Side-chain replacements in a nanobody against the exodeoxyribonuclease 7 small subunit

The target was the small subunit of exodeoxyribonuclease 7 from Rhodobacter. The site was a largely helical surface in its N-terminal half, mixing polar and hydrophobic side chains.

Target sequence: MDDSDISGMTFEQAMAALEQVVNQLERGEVALDQSVRLSERGAKLKERCAMLLKEAEERVEKILLGEGGVPAGTVAVEGL

Starting nanobody: EVQLVESGGGLVQAGGSLRLSCVASGIKLGNNPMAWYRQPPGNERDWVATIYLDEINYADSVKGRFTVSRDNAKNTLYLQMNSLEPEDTATYYCWDYVFGIWGQGTLVTVSS

Backbone model:
Amino acid sequence: MDDSDISGMTFEQAMAALEQVVNQLERGEVALDQSVRLSERGAKLKERCAMLLKEAEERVEKILLGEGGVPAGTVAVEGL
Amino acid sequence: EVQLVESGGGLVQAGGSLRLSCVASGIKLGNNPMAWYRQPPGNERDWVATIYLDEINYADSVKGRFTVSRDNAKNTLYLQMNSLEPEDTATYYCWDYVFGIWGQGTLVTVSS
């Protein structure tokens, strides 16, 4: 089963599809075998959303630079 | 068993109109993001239109001539095709982004 269309989705597209996966599963109108397929697709959509969000967070983190870094100053002044 | 079935294709003269239907069985489409694609003879499948929530987007080549709609009571997605041109000749497919399924397609032939 190849869900290759997912890799091309924007965040908004993937979120919209994921929301409908949840709605379809919650309504209980999907047969068991289709529920398994839909759950597997939902997991891939969730992964796509998480990846795009992580990429956005990493871009913000790079802009903020110095996070987790210690100044390399050897001239730290002792005392006051 | 989940299926999408396209229908309404046929032979039409240039300048004519056709309305394609995509009927779902085994699922309810609801507000699922959906699309229409077409495959001209000997070519790859081309995007035609997407309906996403209340937003509909069209390929430039069909904008103003094609209209997408859906009827949830009939579990059906429609493509109204007006001012048809020979270049519109293709097998038309519907696609469901939620279930990741295609229909089998319906052939549209536009004669000059």
């Amino acid at each position: 089963m190849d869900d290759s269309d997912i890799s091309g989705m924007t965040f908004e597209q993937a979120m919209a599809a994921l929301e409908q996966v949840v709605n379809q599963l919650e309504r209980g109108e999907v047969a068991l075998d289709q529920s398994v397929r839909l759950s597997e697709r939902g997991a891939k959509l969730k992964e796509r959303c998480a990846m795009l969000l992580k990429e956005a967070e990493e871009r913000v983190e790079k802009i903020l630079l110095g996070e987790g870094g210690v100044p390399a100053g050897t001239v730290a002044v002792e005392g006051l | 068993e989940v299926q999408l079935v396209e229908s309404g294709g046929g032979l039409v003269q240039a300048g004519g109109s056709l309305r394609l239907s995509c009927v779902a069985s085994g699922i309810k489409l609801g507000n699922n993001p959906m699309a229409w694609y077409r495959q001209p003879p000997g070519n790859e499948r081309d995007w035609v239109a997407t309906i996403y929530l209340d937003e509909i987007n069209y390929a430039d080549s069909v904008k103003g001539r094609f209209t997408v709609s859906r009827d949830n009571a009939k579990n059906t997605l429609y493509l109204q095709m007006n001012s048809l041109e020979p270049e519109d000749t293709a097998t038309y497919y519907c696609w469901d982004y939620v279930f990741g399924i295609w229909g089998q397609g319906t052939l549209v032939t536009v004669s000059s």

All structures and binding effects here came from computation, with nothing measured. Numbering is sequential along each chain. Each variant was made from, and compared with, the best design so far, called the reference. Replacements are always in the nanobody, and the residues they contact are the target's.

Thr50Val changed a CDR2 residue that had no steady target contact. There was reason to expect binding neither stronger nor weaker. Valine made no contact either, which probably explains the indifference.

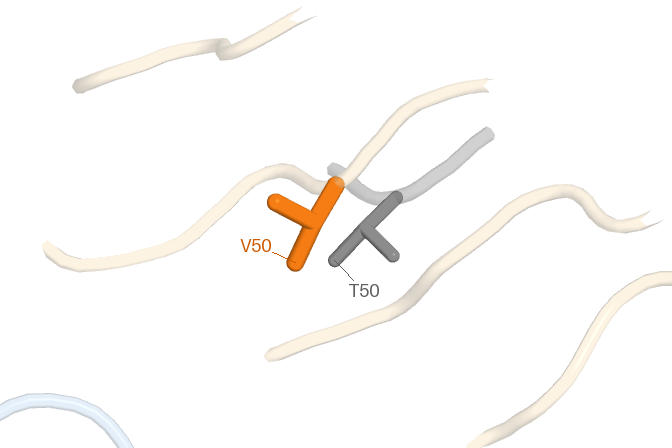
Thr50Val, with no target residue near enough to draw; close-ups show old side chains in gray, new ones in orange and target residues in blue. Only one of the repeated predictions is pictured each time, with dashes for its possible hydrogen bonds; the text goes by what most predictions agree on, which may be fewer bonds.

Leu29Tyr in CDR1 came with Phe99Thr in CDR3. Leu29 had grazed Gln24, while Phe99 had packed against Gln24 and Leu38 and made a backbone hydrogen bond to Arg37. Binding dropped, per the model. No reliable pose emerged; losing the large hydrophobic ring was a plausible cause, but so was the bulkier residue at 29.

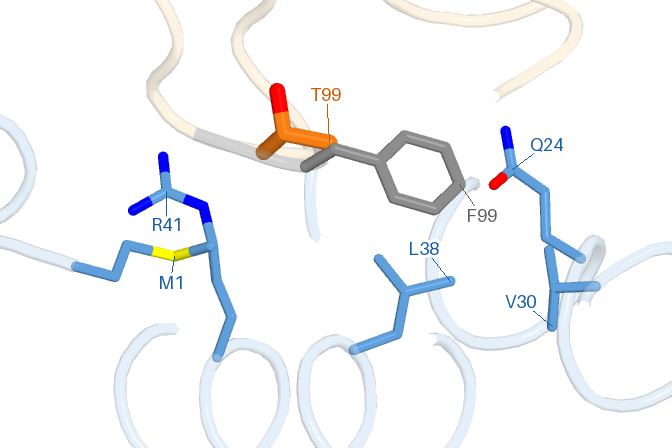
Phe99Thr beside target Gln24, Val30, Leu38 and Arg41.

Pro33Ala replaced a CDR1 proline that rested on Ala16 and Ala17. Relative to the reference, the predicted interaction was weaker. The nanobody could not be placed confidently. Alanine may have been too small to cover that flat patch.

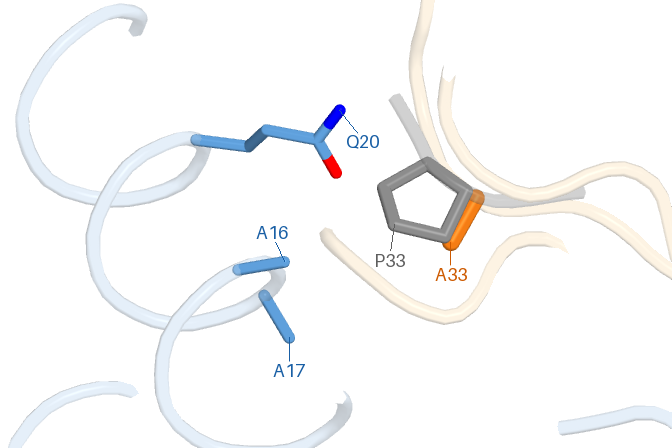
Pro33Ala beside target Ala16, Ala17 and Gln20.

Leu29Phe and Phe99Gly again altered the residue grazing Gln24 and the ring lying on Gln24 and Leu38. The pair made modelled binding weaker, with no dependable pose. Glycine offers no side chain to pack, though an aromatic at 29 once more confounded the result.

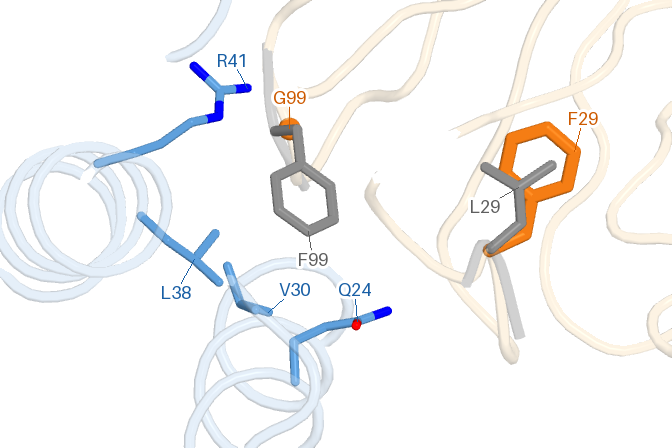
Phe99Gly and Leu29Phe, laid onto the reference pose, with target Gln24, Val30, Leu38 and Arg41.

Asn32Ser in CDR1 was paired with Val98Phe in CDR3. Asn32 had hydrogen-bonded to Gln24; Val98 had nestled against Ala17, Gln20 and Val21, its backbone bonded to Arg41. Put simply, this binder was predicted to stick less tightly. Its pose was uncertain, but serine might have fallen short of Gln24, or phenylalanine might have crowded the helix.

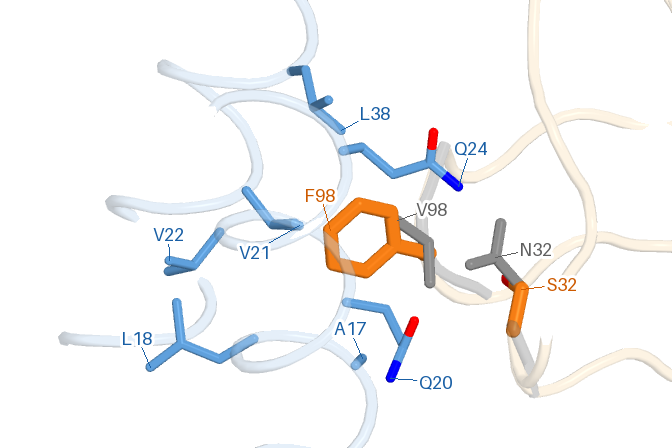
Val98Phe and Asn32Ser, laid onto the reference pose, with target Ala17, Gln20, Val21 and Gln24.

Pro33Gln and Leu53Gly replaced the proline on Ala16 and Ala17 and a CDR2 leucine with no steady contact. There was reason to expect about the same binding. The backbones of Gln33 and nanobody Asn31 bonded to Gln20, and nanobody Ile101 touched Met1, perhaps offsetting the lost proline packing. Gly53 made no contact.

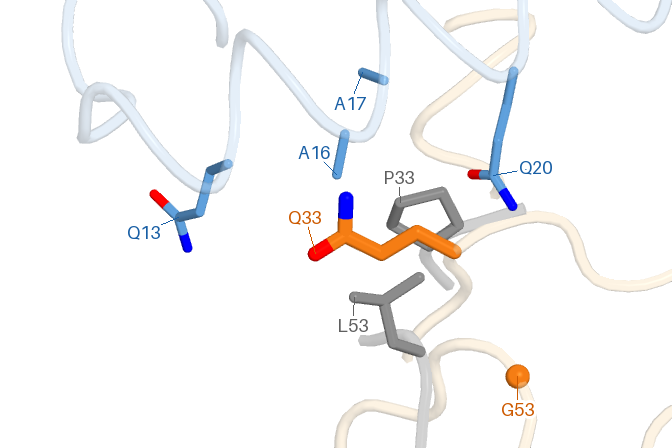
Pro33Gln and Leu53Gly with target Gln13, Ala16, Ala17 and Gln20.

Trp95His changed a CDR3 residue that packed against Asp5. Binding rose, per the model, and this became the reference. Histidine kept the packing and added a hydrogen bond to Asp5, suggesting that a compact polar ring suited the carboxylate better. Nanobody Thr50 also gained a bond to Gln13, while Lys28 lost its backbone bond to Gln24.

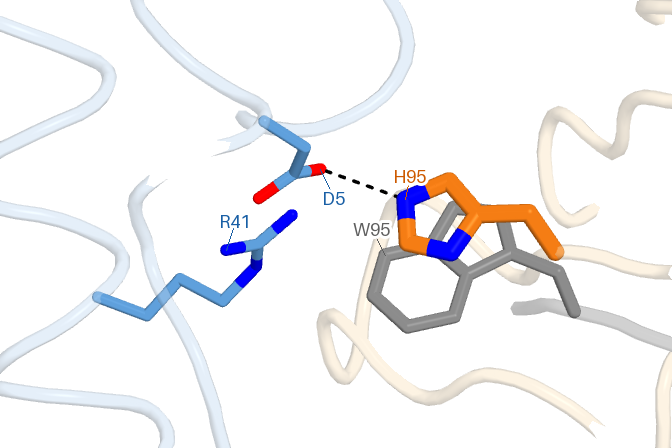
Trp95His beside target Asp5 and Arg41.

Thr50Gly and Phe99Leu came next. Thr50 now packed against and bonded to Gln13, and Phe99 lay on Met1 and Leu38. Relative to the reference, the predicted interaction was essentially unchanged. Gly50 lost its contact, and nanobody Glu55 came near the like-charged Glu12. Leu99 held Leu38 and made a backbone bond to Arg37, so an aliphatic side chain apparently could serve there.

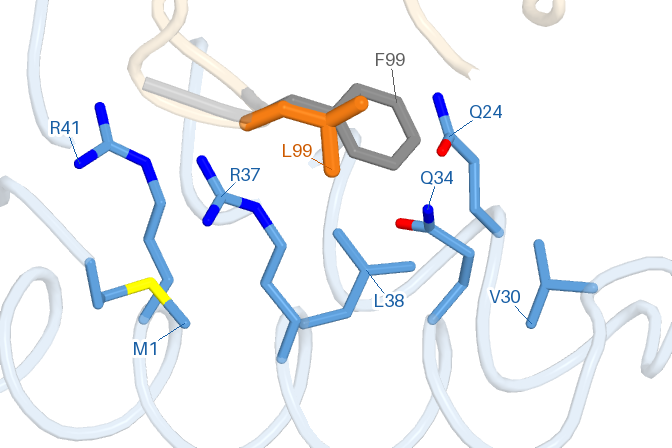
Phe99Leu beside target Met1, Arg37 and Leu38.

Pro33Gln returned with Phe99Trp, replacing the proline on Ala16 and Ala17 and the ring on Met1 and Leu38. Together they made computed binding stronger, and both were carried forward. Gln33 packed on Gln13, bonded to that residue's backbone, and used its own backbone to bond to Gln20. Trp99 spread across Val30, Gln34 and Leu38 and bonded to Gln24. Nanobody Asn31 gained bonds to Gln20, while Thr50 lost its bond to Gln13. Broader packing and better polar pairing could both have helped; neither replacement was tested alone.

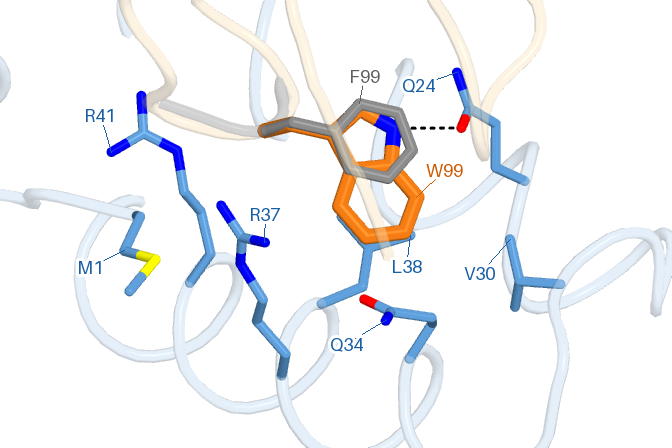
Phe99Trp beside target Gln24, Val30, Gln34 and Leu38.

Asn32Leu replaced the amide bonded to Gln24. Put simply, the binder was expected to stick less tightly. Leucine packed on Gln20, and nanobody Trp99 also lost its bond to Gln24. New contacts from nanobody Tyr52 to Glu19 and Tyr97 to Gln13 apparently did not compensate for leaving that glutamine without these partners.

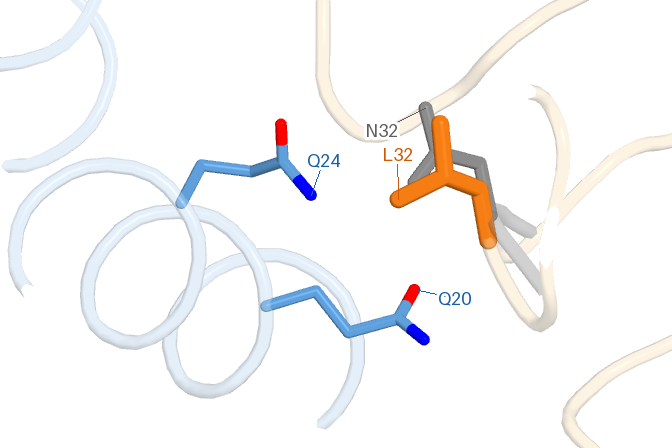
Asn32Leu beside target Gln20 and Gln24.

Tyr52Trp in CDR2 accompanied Tyr97Phe in CDR3. Tyr52 had lain on Ala16 and Gln20, and Tyr97 on Met9, with a backbone bond to Arg41. There was reason to expect weaker binding. Trp52 packed on Glu12, Gln13 and Ala16, while Phe97 kept the old contacts and added Asp5. The contacts did not explain the decline, though both hydroxyls were gone from a polar neighborhood.

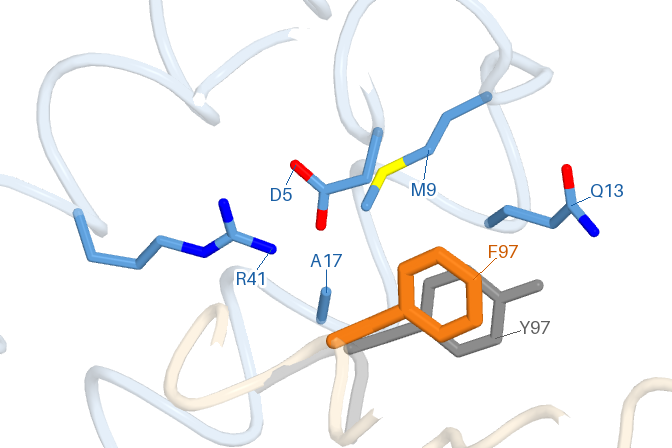
Tyr97Phe beside target Asp5, Met9, Gln13 and Arg41.

Tyr97Lys changed that same tyrosine, on Met9 and backbone-bonded to Arg41, by itself. Binding fell, per the model. Lysine kept both contacts, so the cause was unclear; a flexible chain may have packed less well than a ring, or its charge may have sat poorly near Arg41.

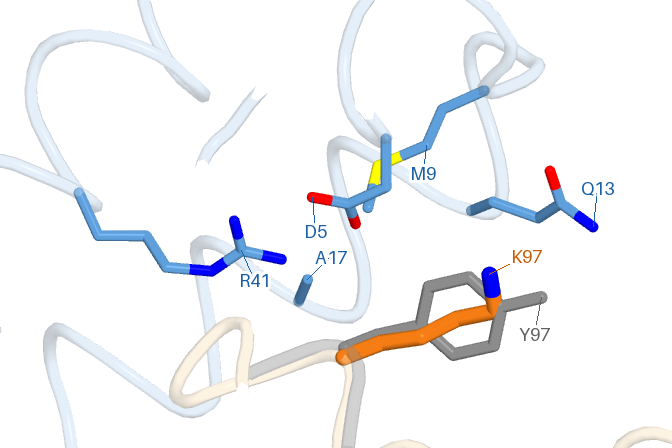
Tyr97Lys beside target Asp5, Met9, Gln13 and Arg41.

Leu53Val shortened a residue that only brushed Gln20. Relative to the reference, the predicted interaction was neither stronger nor weaker. Valine had no steady contact, consistent with a peripheral position.

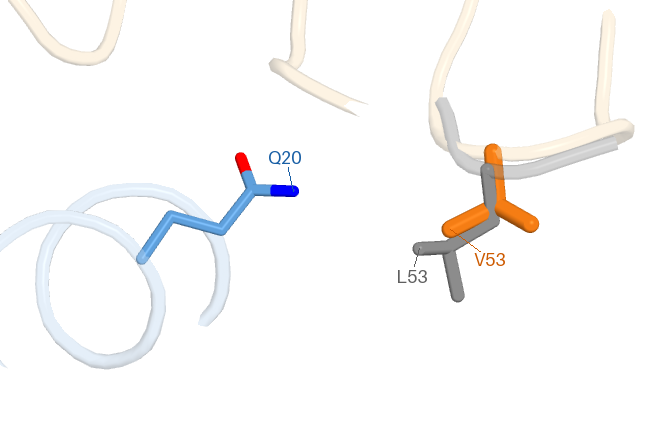
Leu53Val beside target Gln20.

Asp96Glu lengthened a CDR3 residue in marginal contact with Arg41. It made modelled binding stronger and joined the reference. Glu96 had no steady target contact, so the effect was presumably indirect, perhaps through loop shape. On the nanobody, Tyr52 gained a bond to Glu19, Tyr97 packed on Gln13 and Trp102 on Asp5, while Asn31 lost one bond to Gln20 and Trp99 its bond to Gln24.

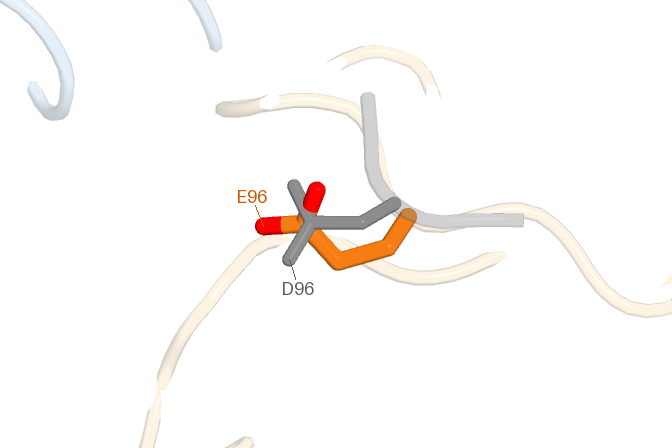
Asp96Glu, with no target residue near enough to draw.

Thr50Val was combined with Val98Ile. Thr50 was again bonded to Gln13, and Val98 sat on Gln20 and Val21, backbone-bonded to Arg41. Put simply, the binder was predicted to stick much as before. Val50 packed on Gln13, and Ile98 on Gln20 and Gln24, keeping the Arg41 bond. Nanobody Asn32 switched its bond from Gln24 to Gln20, Asn31 lost its backbone bond, and Tyr97 traded Gln13 packing for Ala17. These exchanges seemingly balanced out.

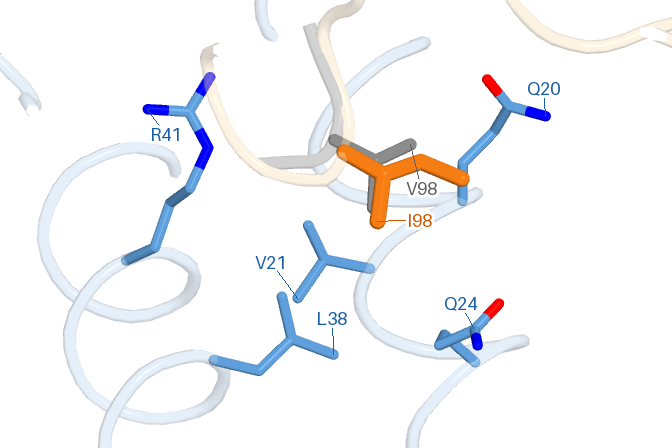
Val98Ile beside target Gln20, Val21, Gln24 and Arg41.

Asn31Phe in CDR1 came with Tyr52Arg. Asn31 had a backbone bond to Gln20, and Tyr52 packed on Ala16 and Gln20 while bonding to Glu19. There was reason to expect weaker binding. Phe31 kept the backbone bond, but Arg52 touched only Ala16 and formed no salt bridge with the nearby glutamates. Losing the tyrosine's contacts was a likely cause, though Phe31 could have contributed.

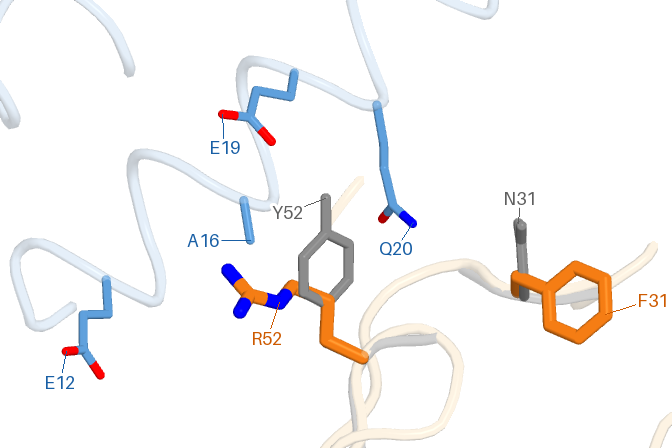
Tyr52Arg and Asn31Phe with target Glu12, Ala16, Glu19 and Gln20.

The best design carried Pro33Gln, Trp95His, Asp96Glu and Phe99Trp. Its predicted binding was far better than the starting nanobody's, with moderate confidence in the interface.

Final sequence: EVQLVESGGGLVQAGGSLRLSCVASGIKLGNNQMAWYRQPPGNERDWVATIYLDEINYADSVKGRFTVSRDNAKNTLYLQMNSLEPEDTATYYCHEYVWGIWGQGTLVTVSS

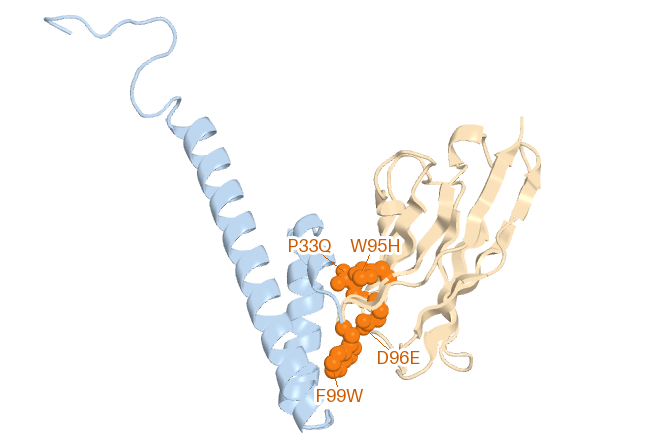
The whole final complex, with the target in pale blue, the nanobody in pale orange and the changed side chains as orange spheres.

The predictions favored a binder that answered this target's polar residues with hydrogen bonds: His95 for Asp5, Gln33 for Gln13 and Gln20, Asn32 for Gln24, and Tyr52 for Glu19. For packing, they favored Tyr97 on Met9, a modest branched side chain at 98 against Gln20 and Val21, and a large hydrophobic one at 99 on Leu38, with tryptophan also reaching Val30 and Gln34. The nanobody backbone at 97 and 98 held Arg41. Glutamate was preferred to aspartate at 96 despite lacking steady contact, and positions 50 and 53 tolerated the changes tried.

On single replacements, the predictions argued against leucine at 32, alanine at 33 and lysine at 97. Paired replacements gave less certain warnings against small residues at 99, aromatics at 29, 31 or 98, serine at 32, phenylalanine at 97, and tryptophan or arginine at 52.